Client: The target is the cytotoxic translational repressor of a toxin-antitoxin stability system from an unclassified Candidatus Omnitrophota. The site mixes leucines and alanines with charged side chains, across helices and strands. How does a nanobody cover the greasy parts while accommodating charges that prefer water?

The target sequence is MKRLAASKHFQKQLKKLPRKDQEKALHVLKEFLESLKAGTIAQGFGFKKLNGDKYEIRVDIRKRIVMKTDGGTLVCHVIGDHDEVKRYLRSYRNK

The starting nanobody is QVQLVESGGGSVQAGGSLRLSCAASGTKYVLIVMGWFRQAPGKEREGVAALGTLSGSTYYADSVKGRFTVSLDNAKNTVYLQMNSLKPEDTALYYCAATRDFIVAVLNPKEYDYWGQGTQVTVSA

A model of the two together, with the target as the first chain:
């Protein structure tokens, strides 16, 4: 997996965050993309498989980004704290 | 299917201005970068300007800095290229392009998946 994209839902969530948090998330995604293309994911991203086709990286101590695979691309789907991510994944699971 | 439709091309005298528009439709995912490219007869297609749709960051070829401005209307999913102080050297077929991927080399045409049909800009001396 060497490609990174974003869903419309992710865009909507991102735009609701304070500007500084938006910038931090985009910075982390840029660095994560660079690691994906280099073939090595640094431990600092907290990259882990959740279940099925879903993965997570950390933006900071509170926020994480949940990604879903689509044809060899990781698609950013959700950004939020632990509870926000869990609440969203519960409703997404019924989809 | 993603579709990009350019408009606003035409003929103008040197020193004049034109504004190009590119409306995007049919997008399932965010178009992470939208950009403008141009190709004059006998030359390679080159990057002119690009905009990161999430960040709002803008990028320009050195040849157009200070003269061209790229902007985005998120509500209309439309990117614009305001071209001022036009020169005969700016004469080209101008293409709108987009990708759903995060990319690094934003003015490299090889990074873009979706292309418009192009709109002609002709600048007379």
């Amino acid at each position: 997996m060497k490609r990174l994209a974003a869903s419309k839902h992710f865009q909507k969530q991102l735009k609701k965050l304070p500007r500084k948090d938006q910038e931090k998330a985009l910075h982390v995604l840029k660095e994560f993309l660079e690691s994906l293309k280099a073939g090595t994911i640094a431990q600092g991203f907290g990259f882990k498989k959740l279940n099925g086709d879903k993965y997570e990286i950390r933006v900071d101590i509170r926020k994480r980004i949940v990604m879903k695979t689509d044809g060899g691309t990781l698609v950013c789907h959700v950004i939020g704290d632990h509870d926000e991510v869990k609440r969203y994944l519960r409703s997404y699971r019924n989809k | 299917q993603v579709q990009l439709v350019e408009s606003g091309g035409g003929s103008v005298q040197a020193g004049g201005s034109l504004r190009l528009s590119c409306a995007a439709s049919g997008t399932k995912y965010v178009l992470i970068v939208m950009g403008w490219f141009r190709q004059a007869p006998g030359k390679e297609r080159e990057g002119v300007a690009a905009l990161g749709t999430l960040s709002g960051s803008t990028y320009y070829a050195d040849s157009v800095k200070g003269r061209f401005t790229v902007s985005l209307d998120n509500a209309k999913n439309t990117v614009y290229l305001q071209m001022n102080s036009l020169k005969p050297e700016d004469t080209a077929l101008y293409y709108c392009a987009a990708t759903r991927d995060f990319i690094v080399a934003v003015l490299n045409p090889k990074e873009y998946d979706y292309w418009g049909q192009g709109t002609q800009v002709t600048v007379s001396a």

Consultant: We can compare each candidate with the working design, meaning the best one so far. Every structure and outcome here is computed, not measured. Residues belong to the binder unless we call them the target's.

Client: Y29 in CDR1 rests against the target's A6 and V75 and hydrogen-bonds to its D70. Is it true that Y29F would leave binding unaffected?

Consultant: No, predicted binding rises, and this becomes the working design. F29 loses the hydrogen bond and only grazes the target's A6 and K8, so the contacts don't explain the gain.

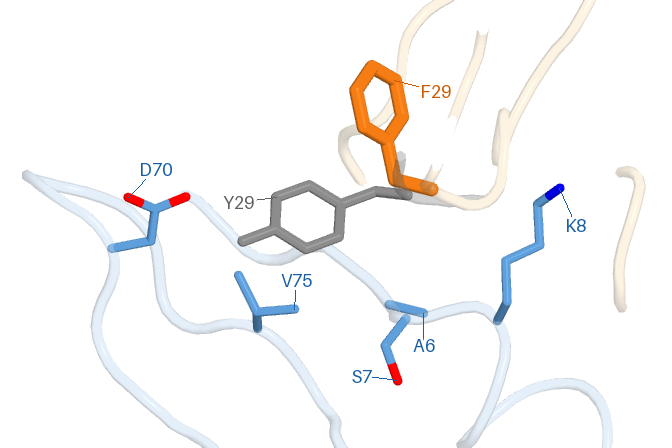
Y29F beside the target's A6, K8, D70 and V75, with the old side chain gray, the new one orange and target residues blue. Here and below, any dashes link polar atoms that lie close in one sampled model; only those that persist from model to model count as bonds in the text.

Client: D101 in CDR3 forms a salt bridge with the target's R3. Would D101A be a gain or a loss?

Consultant: A predicted gain, and it carries forward. A101 lightly brushes the target's R3 and L4, while T99 picks up a hydrogen bond to that arginine. Perhaps stripping water from the aspartate costs more than its salt bridge repays.

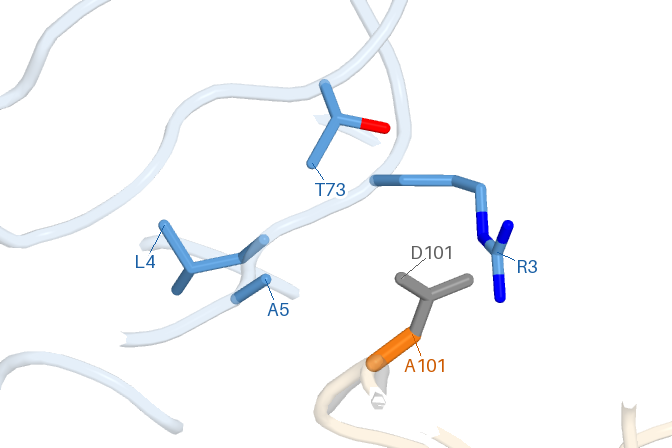
D101A with the target's R3, L4, A5 and T73.

Client: F29 grazes the target's A6 and K8. In CDR3, R100 pairs with the target's D70, and V104 just reaches its L33 and E34. Is F29Y+R100D+V104L expected to enhance or reduce affinity?

Consultant: It is expected to enhance it, so the working design is now the start plus R100D+D101A+V104L. Y29 regains its original contacts, D100 forms a salt bridge with the target's R3, and L104 settles against its helix at K30, L33 and E34. K28 takes over pairing with the target's D70, T27 hydrogen-bonds to its K8, and A101 closes on its R3 as T99 lets go. Fuller helix coverage and rearranged charge pairs may both help, but no single mutation can take the credit.

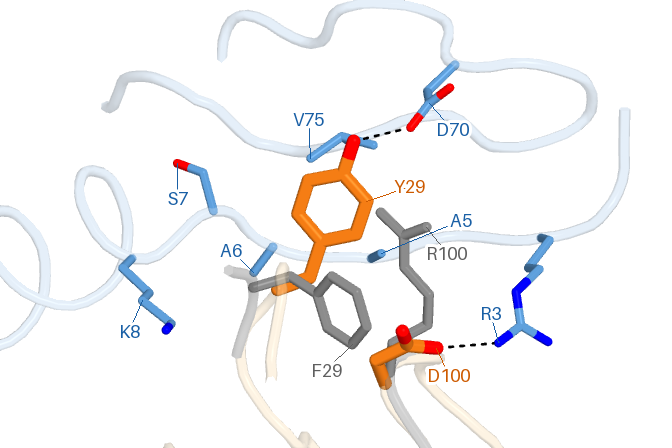
F29Y+R100D near the target's R3, A6, D70 and V75.

Client: Rate D100Q, which replaces the aspartate paired with the target's R3.

Consultant: Neutral, most likely, so the working design stays. Q100 only skims the target's L4, A5 and A6, and A101 loses contact with its R3, while Y29 leans on its D70. The salt bridge at position 100 appears dispensable.

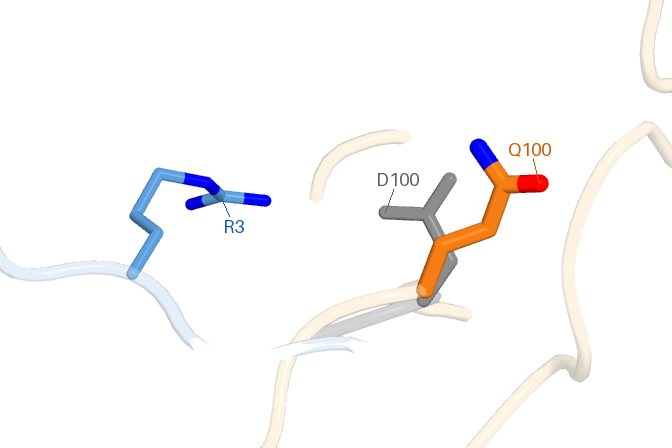
D100Q and the target's R3.

Client: A101 sits against the target's R3. Would A101M leave binding unaffected?

Consultant: Yes, essentially unaffected in the prediction, and A101 stays. Methionine reaches the target's R3, A5 and T73, but D100 and D113 both lose their salt bridges to that arginine. The changes may cancel.

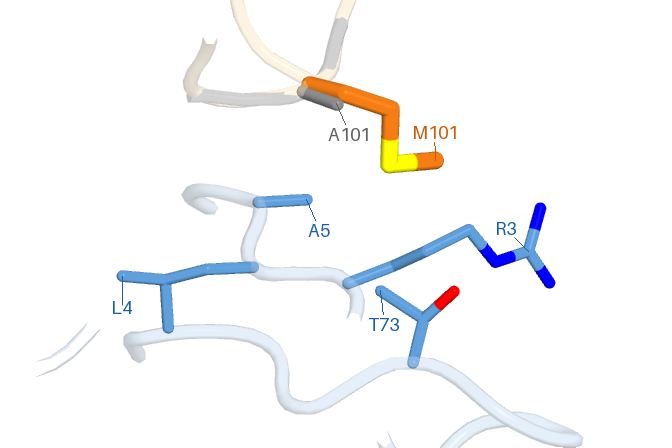
A101M among the target's R3, L4, A5 and T73.

Client: K28 pairs with the target's D70, and T53 in CDR2 brushes its K15. F102 in CDR3 lies against the target's L4, A5 and L29, with a backbone hydrogen bond to that L4. Is K28Y+T53Y+F102E a gain or a loss?

Consultant: A large predicted loss. The binder cannot be placed reliably on the target, so there are no new contacts to interpret. Putting a charge into the phenylalanine's nonpolar seat is a plausible cause, though the other mutations may contribute.

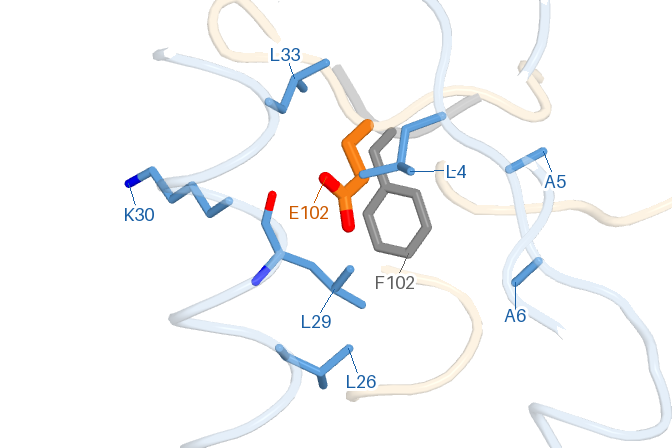
F102E laid onto the working design's pose, with the target's L4, A5, L29 and K30.

Client: Y29 meets the target's A6, V75 and D70. Should Y29M enhance or reduce affinity?

Consultant: It is expected to do neither, so tyrosine stays. M29 lies against the target's A5 and V75, and both the hydrogen bond and K28's salt bridge to its D70 disappear. Those polar links seem to add little net benefit.

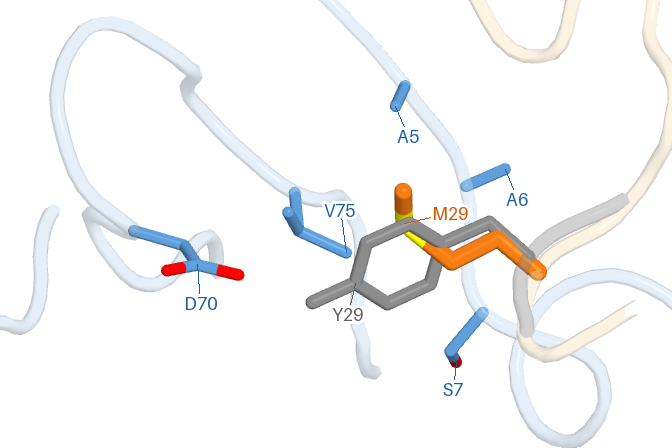
Y29M beside the target's A5, A6, D70 and V75.

Client: How would you rate Y29D, replacing that same tyrosine between the target's A6, V75 and D70?

Consultant: Harmful, most likely. D29 has only glancing contact with the target's K8. T27 loses its hydrogen bonds to that lysine and K28 its salt bridge, although I32 gains contact with the target's A5 and A6. Since methionine gives up the same salt bridge harmlessly, I suspect the trouble is a negative charge beside a nonpolar patch and the target's acidic D70.

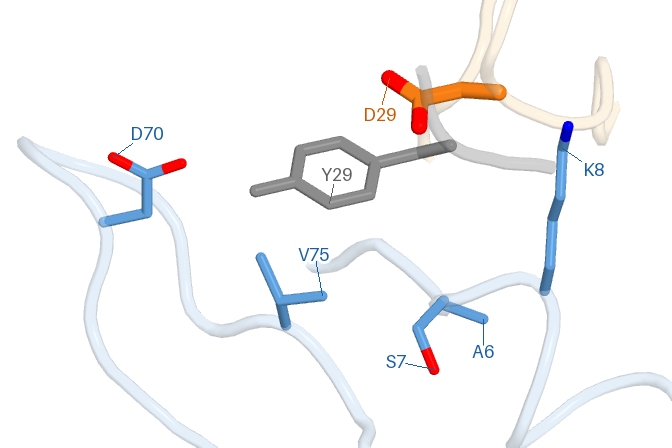
Y29D near the target's A6, K8, D70 and V75.

Client: I32 in CDR1 skims the target's A6, F102 covers its L4, A5 and L29, and D113 in CDR3 pairs with its R3. Is it true that I32L+F102E+D113G would leave binding unaffected?

Consultant: No, predicted binding drops. L32 meets the target's A5, G113 has no stable partner, and A101 loses the target's R3. E102 keeps the backbone bond but turns toward the target's L33 and K30, forming a salt bridge with the lysine, which also bonds to I103's backbone. These new links probably fail to repay the lost aromatic packing and arginine contacts, though the mutations aren't separated.

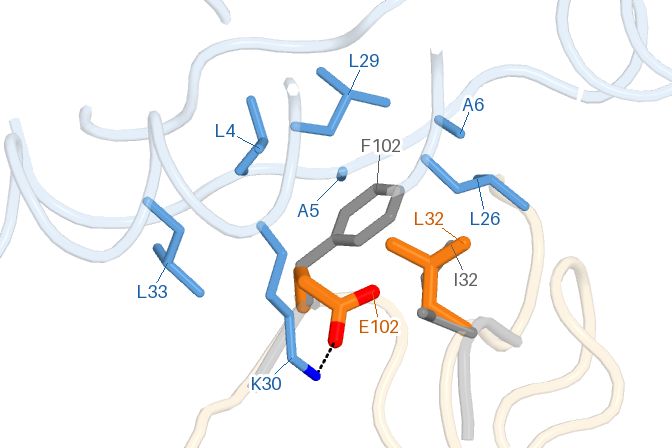
I32L+F102E with the target's L4, A5, L29, K30 and L33.

Client: L54 in CDR2 nestles among the target's Q11, L14 and L26 and makes a backbone hydrogen bond to its K15. Would L54G be a gain or a loss?

Consultant: A large loss in predicted binding. G54 retains only a faint touch on the target's Q11. This single mutation isolates the position: leucine apparently fills a hydrophobic space between the target's helices, while glycine leaves it empty and may loosen the loop.

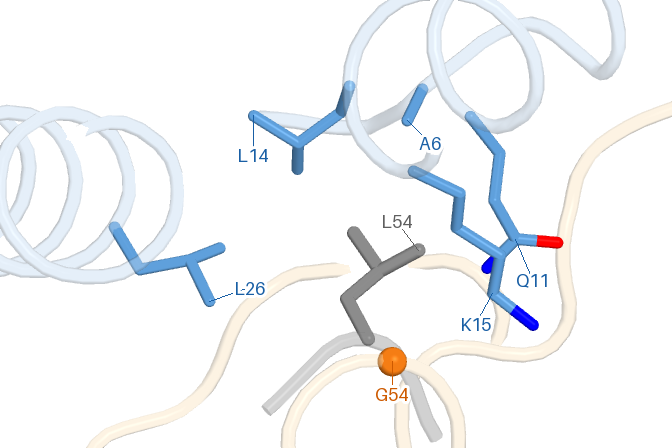
L54G among the target's Q11, L14, K15 and L26.

Client: V30 in CDR1 contacts the target's A6, K8 and Q11, bonding backbone to backbone with that alanine. T99 grazes the target's R3, and F102 covers its L4, A5 and L29. Is V30F+T99W+F102W expected to enhance or reduce affinity?

Consultant: It is expected to reduce it sharply. Both backbone bonds survive, but F30's packing narrows to the target's Q11. W99 leans on the target's R3, and W102 adds its A6 to the phenylalanine's contacts. Meanwhile D113 loses its salt bridge, L104 loses the target's K30, and Y29 shifts from its A6 to its A5. The combined bulk may disturb the fit, with no one mutation clearly responsible.

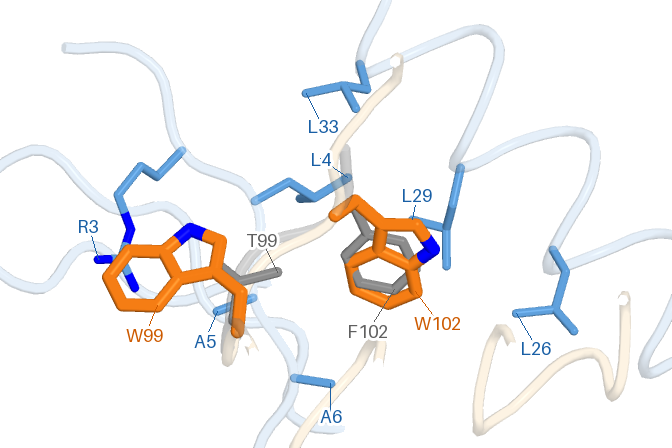
T99W+F102W beside the target's R3, L4, A5, A6 and L29.

Client: Rate Y29W, a larger ring where tyrosine meets the target's A6, V75 and D70.

Consultant: Neutral, most likely, and it isn't adopted. W29 spreads over the target's A5, D70, T73 and V75. There seems to be room for bulk here, but no reward for it.

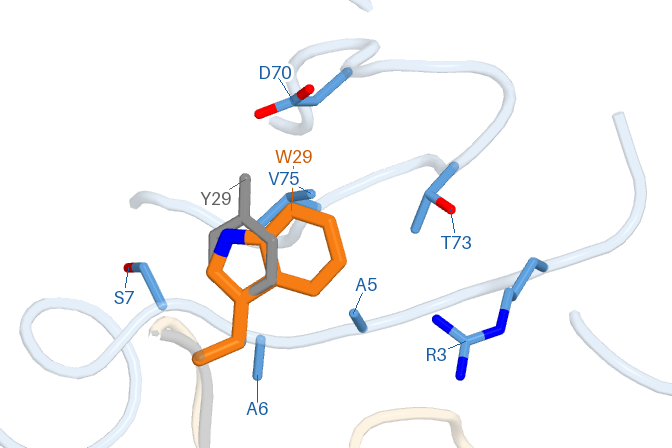
Y29W with the target's A5, D70, T73 and V75.

Client: Would Y29L, replacing the ring and hydroxyl behind those same tyrosine contacts, leave binding unaffected?

Consultant: Yes, predicted binding is essentially unchanged, and Y29 stays. The leucine only skims the target's A5 through K8 and its V75, and K28's salt bridge goes. Close packing at this position appears optional.

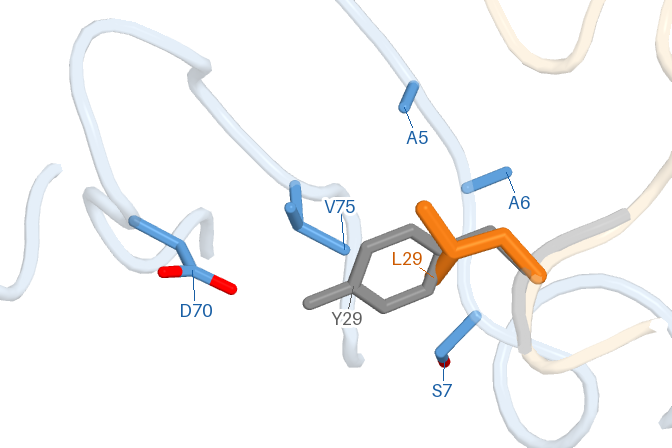
Y29L near the target's A5, A6, D70 and V75.

Client: T27 in CDR1 hydrogen-bonds to the target's K8, L54 sits among its Q11, L14 and L26, and D113 pairs with its R3. Is T27E+L54A+D113W a gain or a loss?

Consultant: A large predicted loss. E27 forms a salt bridge with the target's K8, W113 rests on its R3, and T53 gains hydrogen bonds to its Q11 and K15. However, A54 reaches only the target's Q11. Given L54G, shortening the leucine is the likeliest cause, although this candidate doesn't isolate it.

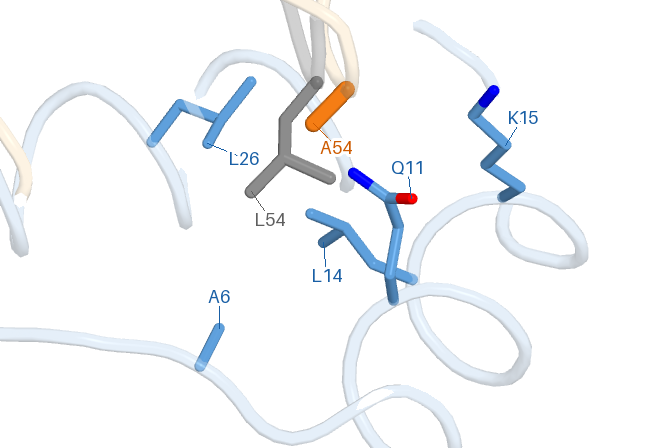
L54A among the target's Q11, L14, K15 and L26.

Client: I32 skims the target's A6, D100 pairs with its R3, and F102 covers its L4, A5 and L29. Should I32F+D100Y+F102V enhance or reduce affinity?

Consultant: It is expected to reduce it greatly. F32 just reaches the target's L26, and Y100 brushes its L4 and A5. V102 keeps the backbone bond and contacts the target's L4 and L33, but leaves its A5 and L29. Valine may be too short for that surface, though the added rings could also interfere.

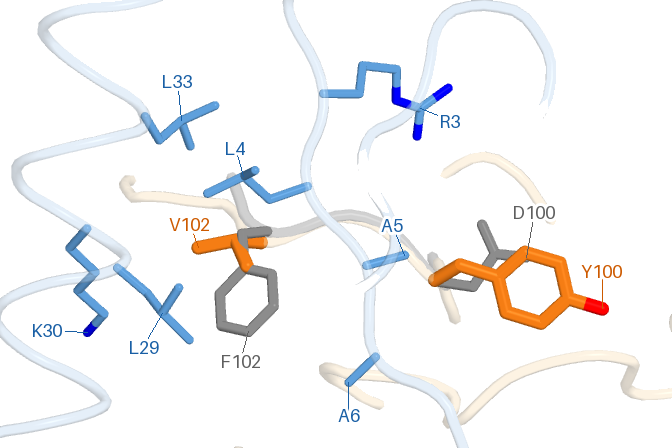
D100Y+F102V with the target's R3, L4, A5, L29 and L33.

Client: Rate D100E, which lengthens the acid paired with the target's R3.

Consultant: Neutral, most likely, so D100 stays. E100 loses the salt bridge despite keeping the charge, and grazes the target's L4, A5 and A6. As with glutamine, the pairing seems unnecessary.

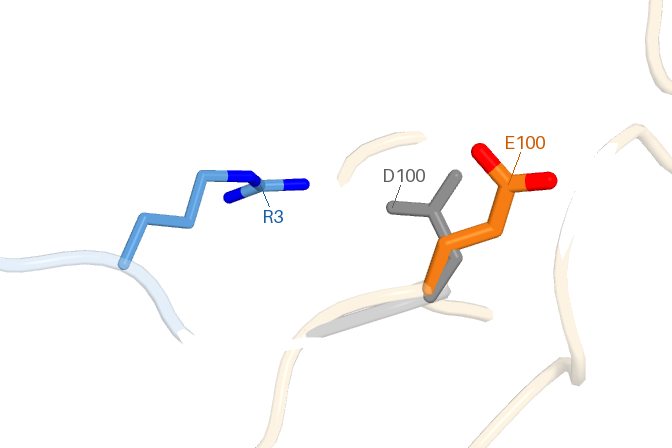
D100E and the target's R3.

Client: I32 has only slight contact with the target's A6. Is it true that I32W would leave binding unaffected?

Consultant: No, modelled binding drops. W32 presses against the target's A5, A6 and L29, but L54 loses the target's L14, and F102 shifts off its A5 toward its K30 and L33. The tryptophan probably gains its contacts by displacing more valuable neighbours.

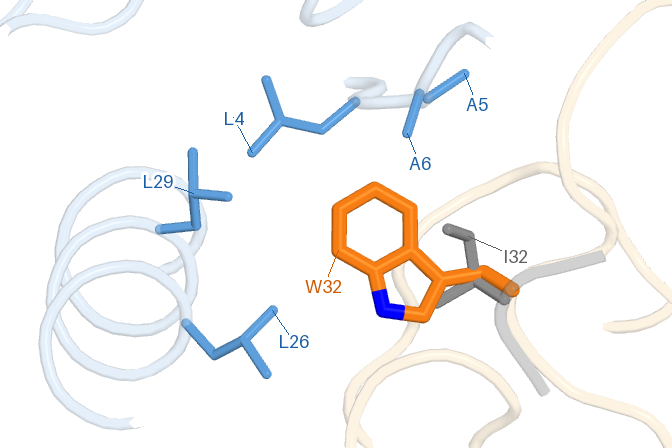
I32W beside the target's A5, A6, L26 and L29.

Client: Would D100T, a small polar residue in place of the aspartate paired with the target's R3, be a gain or a loss?

Consultant: Neither one, by prediction, and the working design stands. T100 hydrogen-bonds to that arginine instead, again suggesting that this position needs no charge.

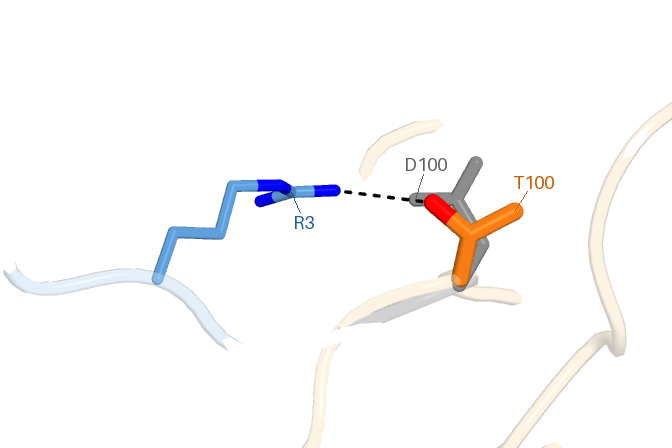
D100T and the target's R3.

Client: Which design is best overall?

Consultant: The one carrying R100D+D101A+V104L, with tyrosine restored at position 29. It is predicted to bind far better than the start, and its interface is modelled with confidence.

Its sequence is QVQLVESGGGSVQAGGSLRLSCAASGTKYVLIVMGWFRQAPGKEREGVAALGTLSGSTYYADSVKGRFTVSLDNAKNTVYLQMNSLKPEDTALYYCAATDAFILAVLNPKEYDYWGQGTQVTVSA

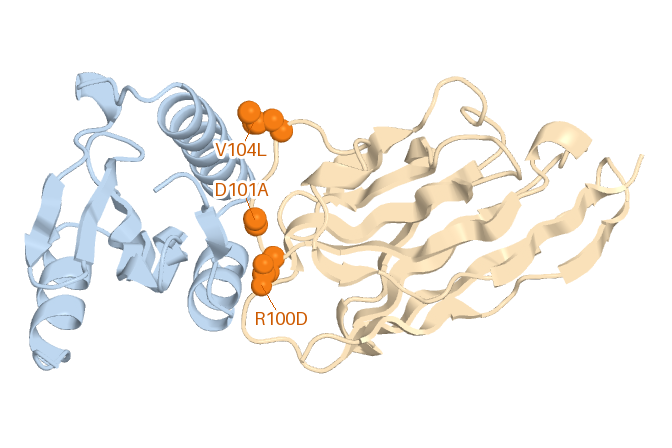
The whole final complex, with the target pale blue, the binder pale orange and the side chains that differ from the start as orange spheres.

Client: What does this target want from a binder?

Consultant: The predictions favor well-fitted hydrophobic anchors. The clearest is leucine at 54, against the target's Q11, L14 and L26. Phenylalanine at 102, over the target's L4, A5 and L29, looks like another, although it only ever changes alongside other positions. V30 and F102 also bond to the target's strand backbone, but those bonds alone don't preserve predicted affinity.

Around that core, the predictions favor alanine over aspartate at 101, with methionine about as good. Leucine at 104 on the target's helix is supported as part of a combination. Position 100 accepts aspartate, glutamate, glutamine or threonine, and position 29 accepts a range of aromatic or aliphatic side chains.

They argue against shrinking 54, putting aspartate at 29 or crowding 32 with tryptophan, and more tentatively against replacing F102. Extra salt bridges don't rescue the candidates that give up an anchor.